# Reshaping a minibinder against a Sphingobacterium DNA-deoxyinosine glycosylase

Target, DNA-deoxyinosine glycosylase from Sphingobacterium: MAIKCSFRPIVDLNSRYLILGSLPGDLSLEKQEYYGHPQNRFWRLLGMIFQEDIMLDYADKKRFLLKHHIAVWDVCGTAFRVGSMDTAIQEAVPNDILDLLKQNPGIEHVLFNGKKAMHLYDRFFERIDGVQYHELPSTSPANASYNLEKLYEKWVKVFI

Starting minibinder, 73 residues: SNDYMTMEVKVLGYDEDALEIIQILEGYAKNWGSLKPPIKERFRELLEILRGYPNVEVESTEDRVVIVVHPKQ

This is the structural model for those sequences.
Amino acid sequence: MAIKCSFRPIVDLNSRYLILGSLPGDLSLEKQEYYGHPQNRFWRLLGMIFQEDIMLDYADKKRFLLKHHIAVWDVCGTAFRVGSMDTAIQEAVPNDILDLLKQNPGIEHVLFNGKKAMHLYDRFFERIDGVQYHELPSTSPANASYNLEKLYEKWVKVFI
Amino acid sequence: SNDYMTMEVKVLGYDEDALEIIQILEGYAKNWGSLKPPIKERFRELLEILRGYPNVEVESTEDRVVIVVHPKQ
Repeated sequence: MAIKCSFRPIVDLNSRYLILGSLPGDLSLEKQEYYGHPQNRFWRLLGMIFQEDIMLDYADKKRFLLKHHIAVWDVCGTAFRVGSMDTAIQEAVPNDILDLLKQNPGIEHVLFNGKKAMHLYDRFFERIDGVQYHELPSTSPANASYNLEKLYEKWVKVFI
Repeated sequence: SNDYMTMEVKVLGYDEDALEIIQILEGYAKNWGSLKPPIKERFRELLEILRGYPNVEVESTEDRVVIVVHPKQ
């Protein structure tokens, strides 16, 4: 039985930036917290960019995002594996991102947290006029090519 | 062209694989007007796979899909 995961975006009427990962990670889904893996550099990176200490409490993290006009979601909310191991259907199902953008017209920047997020987005959707799209190096610890300083150098430019 | 896909699903019996495929189809249908043509083609491919299940009936048009899932034998 597939588990339906409804992982809600962090967004409000003042959002100007939408940060998209590819899919929720297992730990993030378990905690119901975006970027919940302790080795993910996302929260430390944003704290550096806005020169603020990031609290461990997730409610404070959400308030921090919204204070700085940042929305967060993933391109896909659910991945399915149907059938036998060797012949299984593997599908990633997108979130309704164009509806989110329509409902939140103040969002004029989309930031792809990693190349996989960008490729998934472009597989499902056309890029829309009036929105700037930014491919950024992934904050995931798996991205060994980028330490925190290199991430900062790339990510900070979108917010200046 | 079609900016929407309507799905109607009636579940009369349990079939985990069929129901998971239906969830994929429902997810694509929710985004229909936004989806690129290759993804719309993939929707049709998955629909044909589902049609191959002996306990599943599928009726479809350009903008509407009706699915009935019967108990497995």

The site spanned the target's strands, from Met1, Phe80 and Val82 to the stretch between Ile89 and Pro94, and continued past Asp96 to the aromatic pair Phe124 and Phe125. The binder's first helix lay along this surface, the following loop met the aromatic pair, and the second helix ran back past target Glu91 and Ile89.

Nothing here was measured; every structure and every effect on binding was predicted. Each round made replacements in the template, the best design up to that point, and was compared with it.

## Round 1: I39L

I39L was predicted to weaken binding greatly. Ile39, in the binder's second helix, had rested against target Arg123 and Phe124, but the leucine variant could not be placed reliably on the target. The two side chains are equal in size and both hydrophobic, so the shape of isoleucine, which branches closer to the backbone, probably mattered.

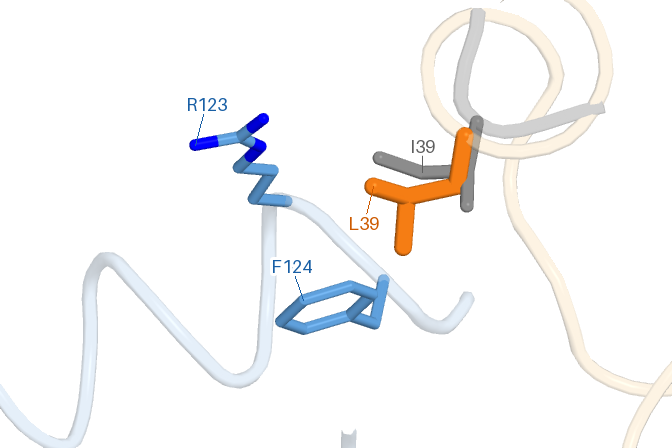
I39L laid onto the template's pose near target Arg123 and Phe124, with the old side chain gray, the new one orange and target residues blue. In every panel, a dashed line is a polar contact in that particular model; the text counts only contacts that most of the models share.

## Round 2: I21L+K30H

I21L+K30H left computed binding about level, and the template was kept. In the binder's first helix, Ile21 had touched target Val82 and Ile89, whereas leucine retained only Val82. Histidine at position 30 grazed target Asp96, as lysine had. The contact between position 21 and Ile89 therefore seemed dispensable.

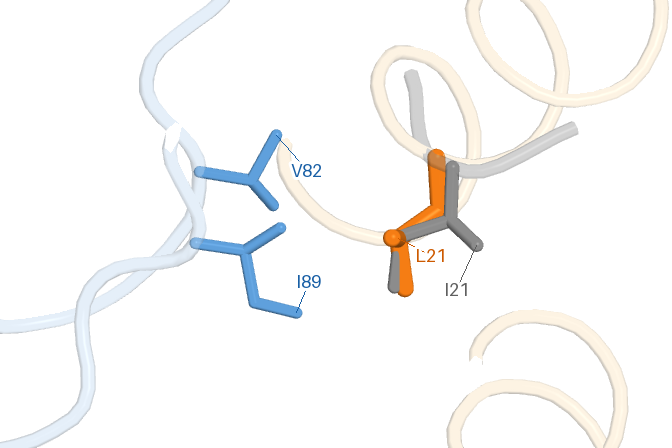
I21L beside target Val82 and Ile89.

## Round 3: K30N+I49L

K30N+I49L brought a large predicted loss. Binder position 30 still only skimmed target Asp96, but position 49, in the second helix, left target Ile89 and merely brushed Val82. The first helix changed too: Asp17 and Glu20 lost target Val82, Ile21 lost Ile89, and Glu20 picked up Phe80. Leucine may have altered how both helices sat on this hydrophobic patch, although neither replacement was tested alone.

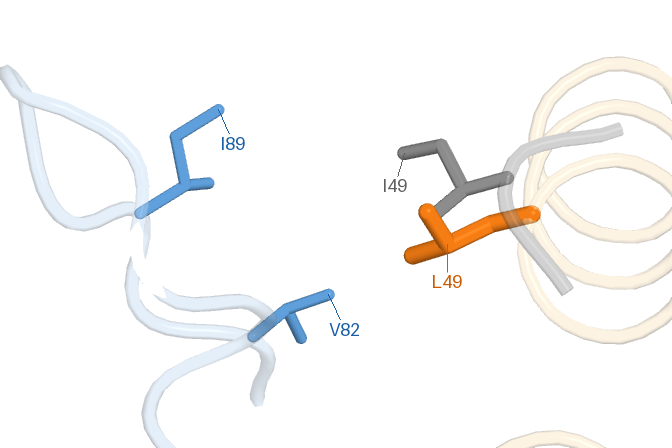
I49L with target Val82 and Ile89.

## Round 4: I24M+N31W

I24M+N31W was expected to hurt badly. In the binder's first helix, Ile24 had nestled among target Phe80, Glu91 and Val93, while Asn31 had hydrogen-bonded to the backbone of target Pro94 and lain against Asp96. No dependable arrangement of the complex emerged. Either the longer methionine or the bulky tryptophan could have crowded the interface.

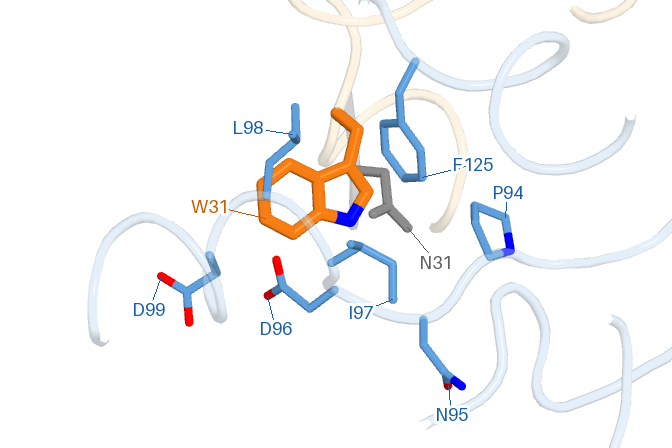
N31W near target Pro94 through Asp99 and Phe125.

## Round 5: K36A+R42D

With K36A+R42D, computed binding went down steeply. Lys36, in the binder's loop, had hydrogen-bonded to the backbone of target Asp122 and stretched along Phe124, Phe125 and Glu126. Binder Arg42 had formed a salt bridge with target Glu91. The variant's placement was uncertain, and both changes were plausible causes: alanine removed most of the lysine side chain, and aspartate put a negative charge where a positive one had faced the glutamate.

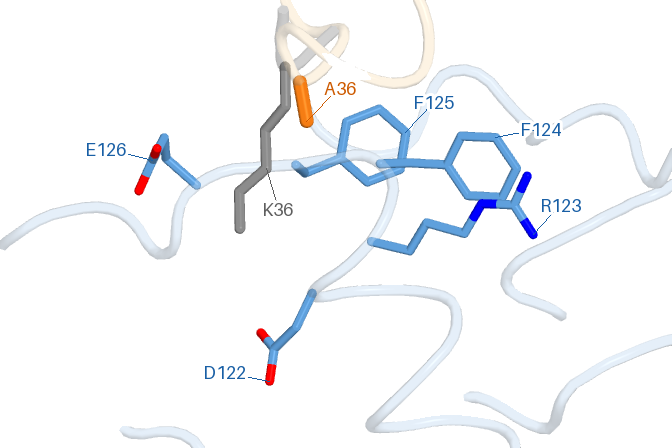
K36A laid onto the template's pose beside target Asp122 through Glu126.

## Round 6: Y14Q+I39W

Y14Q+I39W was predicted to be very harmful. Binder Tyr14, in a loop, had no lasting contact with the target, while Ile39 had sat against target Arg123 and Phe124. The variant found no convincing position. A poor fit for the large tryptophan ring would agree with round 1, though losing Tyr14 might also have disturbed the binder's own fold.

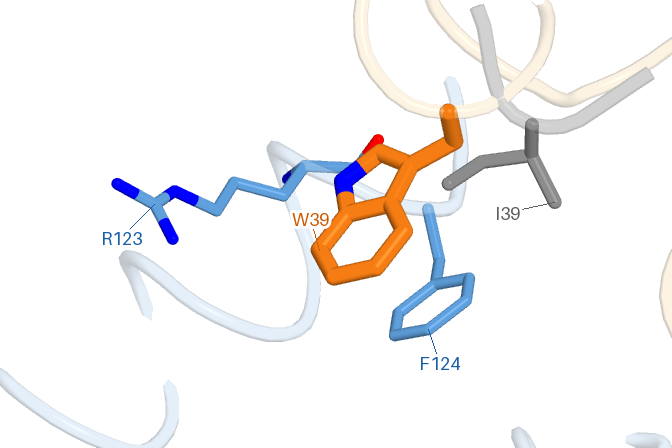
I39W next to target Arg123 and Phe124.

## Round 7: E20L+Q23M

E20L+Q23M was predicted to be harmless but no real help, so the template stayed. Glu20, in the binder's first helix, had contacted target Met1 and Val82 and hydrogen-bonded to the backbone of Ala2; leucine kept only Val82. Methionine at position 23 preserved glutamine's contact with target Phe80 and added Lys4. The level result could have reflected two negligible effects or two opposing ones.

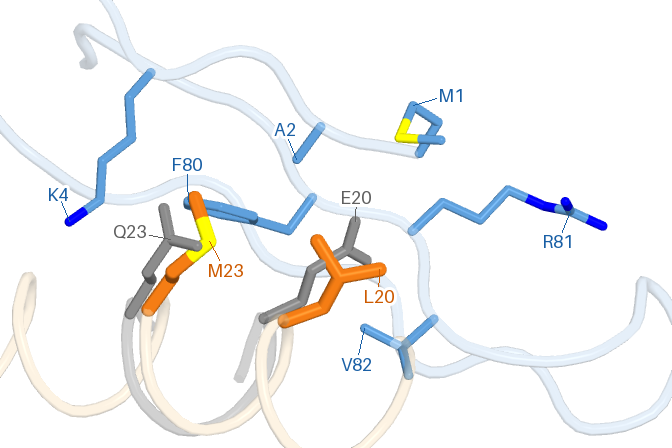
E20L+Q23M among target Met1, Ala2, Lys4, Phe80 and Val82.

## Round 8: E26D+L35A

A large predicted loss followed E26D+L35A. Binder Glu26 had made no consistent target contact, whereas Leu35 in the loop had leaned on target Phe124. The modelled complex was too uncertain to read. Alanine may have been too short to cover the aromatic ring, and aspartate, a poorer helix former than glutamate, may have destabilized the first helix.

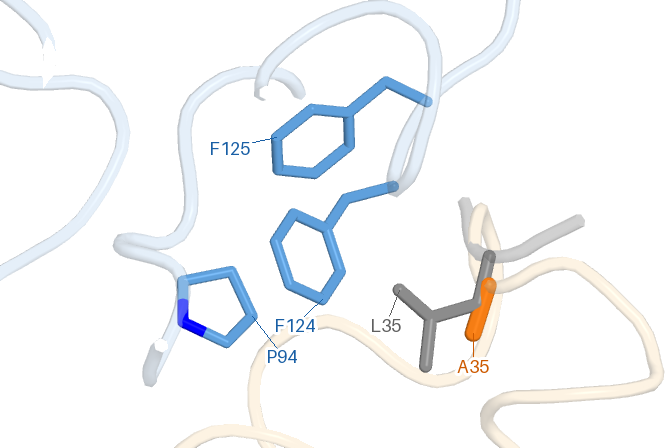
L35A with target Pro94, Phe124 and Phe125.

## Round 9: K30R+N31Y

K30R+N31Y was predicted to weaken binding severely. Binder Lys30 had scarcely reached target Asp96, while Asn31 had engaged both Pro94 and Asp96. As in round 4, a variant with a large aromatic residue at position 31 had no trustworthy placement. This suggested limited room there, although a second replacement clouded both cases.

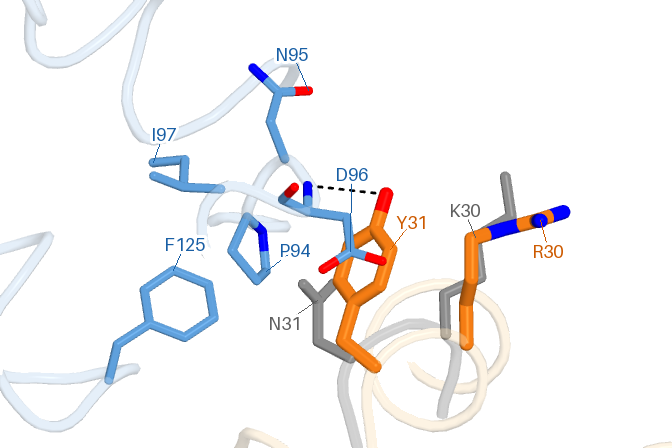
K30R+N31Y near target Pro94 through Ile97 and Phe125.

## Round 10: Q23K+S34G

Q23K+S34G was expected to hurt. Lysine at binder position 23 still met target Phe80. Ser34, at the end of the first helix, had fitted against target Leu98 and Phe125, but glycine made only glancing contacts in that area. New contacts from binder Glu20 to target Phe80 and binder Asn31 to target Phe125 did not compensate. Glycine's flexibility and missing side chain offered one explanation, without excluding a cost from lysine.

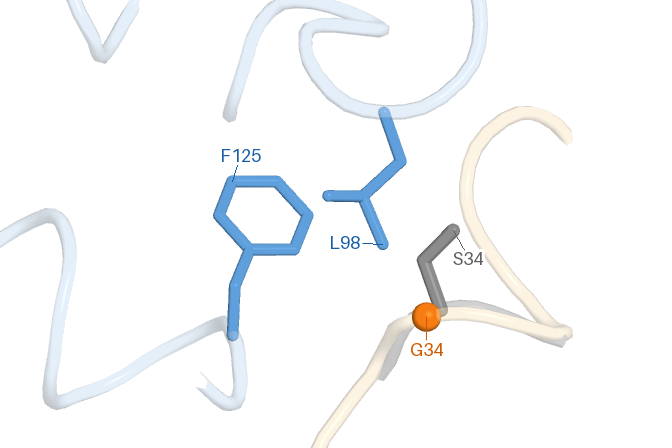
S34G beside target Leu98 and Phe125.

## Round 11: K36E

K36E alone sent computed binding far down. Binder Lys36 had bonded to the target's backbone at Asp122 and Phe124, and the glutamate variant could not be positioned with confidence. The Phe124 bond joined two backbones and did not in itself require lysine. Charge reversal was a likely cause, since glutamate cannot normally donate a side-chain hydrogen bond and could be repelled by target Asp122 and Glu126.

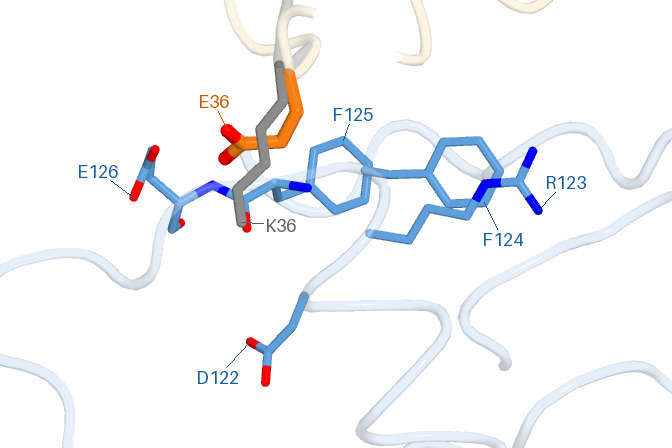
K36E laid onto the template's pose near target Asp122 through Glu126.

## Round 12: D17E+E20L

D17E+E20L was predicted to strengthen binding, and this variant became the template. Glutamate at binder position 17 maintained aspartate's contact with target Val82. Leu20 gave up the hydrogen bond to target Ala2 but touched Phe80 as well as Met1 and Val82. Farther along, binder Tyr28 lost target Phe124. Leucine plausibly suited its hydrophobic neighbours better than a charged side chain had, but the gain belonged to the pair.

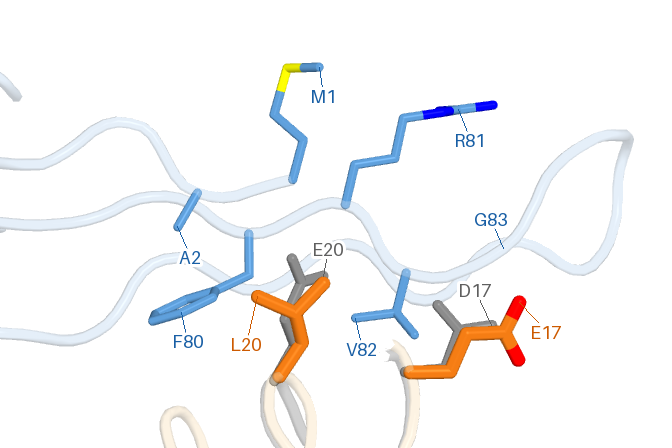
D17E+E20L among target Met1, Ala2 and Phe80 through Gly83.

## Round 13: Q23M

On the new template, Q23M was predicted to be harmful. The binder's methionine held on to target Phe80 and also reached Ile3, so the contacts did not explain the loss. The result raised the possibility that Q23M had masked a benefit from E20L in round 7.

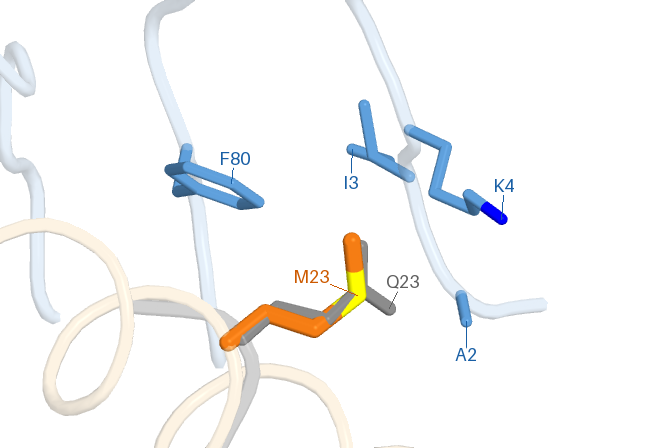
Q23M with target Ala2, Ile3, Lys4 and Phe80.

## Round 14: I24V

Computed binding went down sharply with I24V. Valine, one carbon smaller, kept the template's contacts with target Phe80 and Glu91 and added Val93. However, binder Tyr28 lost its packing against target Glu91 and Val93 while regaining Phe124, and binder Ile39 lost target Arg123. Ile24 may thus have helped to position the residues around it.

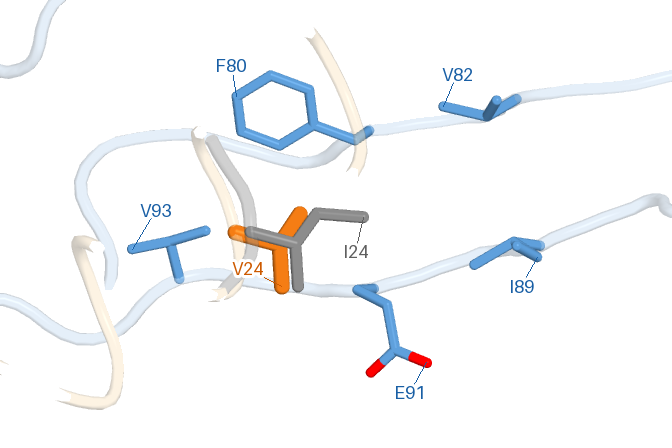
I24V among target Phe80, Val82, Ile89, Glu91 and Val93.

## Round 15: Q23M+P54K

Q23M+P54K gave a predicted loss. Binder position 23 remained against target Phe80, and loop position 54 had no regular target contact before or after. The contacts again offered no explanation, but the outcome resembled that of Q23M alone.

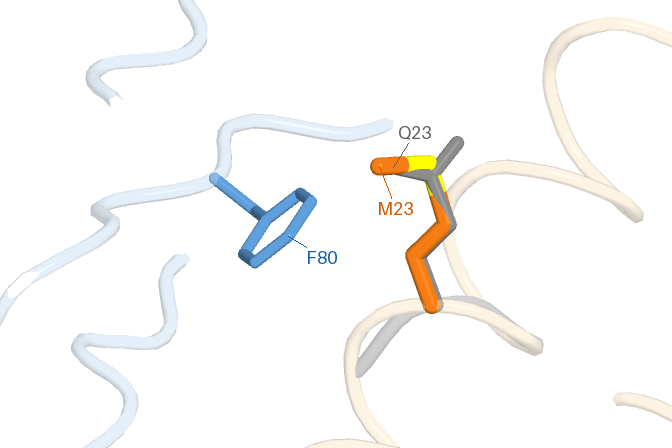
Q23M beside target Phe80.

## Round 16: N31I

N31I was predicted to strengthen binding greatly, and it joined D17E+E20L in the template. Binder Asn31 had hydrogen-bonded to the target's backbone at Pro94 and Asp96; isoleucine packed against both residues instead. Binder Tyr28 gained a hydrogen bond to the backbone of target Ala2 and recovered Phe124, while binder Ser34 gained a hydrogen bond to target Asp96. Binder Leu20 and Ile21 lost target Phe80 and Ile89, respectively. A compact hydrophobic side chain probably suited the proline ring and let the helix settle so that its neighbours could form new bonds.

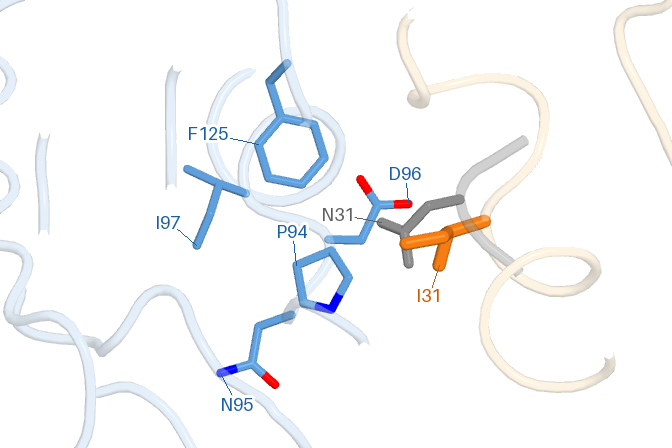
N31I near target Pro94 through Ile97 and Phe125.

## The final design: D17E+E20L+N31I

The best design overall: SNDYMTMEVKVLGYDEEALLIIQILEGYAKIWGSLKPPIKERFRELLEILRGYPNVEVESTEDRVVIVVHPKQ

It showed a large predicted gain over the start, and its interface was modelled with confidence.

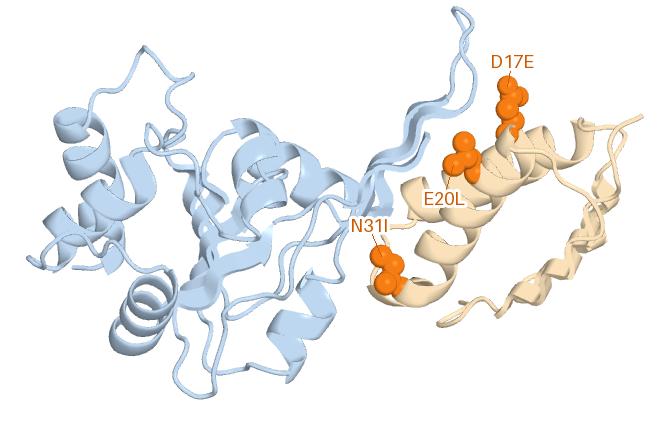
The whole final complex, with the target pale blue, the binder pale orange and the side chains of D17E+E20L+N31I as orange spheres.

## What the predictions favored

The predictions favored medium-sized aliphatic side chains along the binder's first helix: Ile31 against target Pro94, Ile24 against Phe80 and Glu91, and Leu20, in combination with Glu17, near Val82. Gln23 was preferred to methionine, even when methionine touched more of the target.

Polar partners complemented this packing, with binder Tyr28 and Arg42 engaging target Glu91, binder Ser34 bonding to Asp96, and the positive Lys36 lying along target Asp122 through Glu126. Binder Leu35 and Ile39 covered target Phe124, and Ile49 met target Ile89. The evidence for Ser34, Leu35, Arg42 and Ile49 came only from contacts and paired replacements, and Tyr28 was never varied.

The clearest things to avoid were a negative charge at binder position 36 and the seemingly mild I24V and I39L. Paired replacements also cast doubt on large aromatics at 31 or 39, smaller residues at 34 or 35, aspartate at 42 and leucine at 49.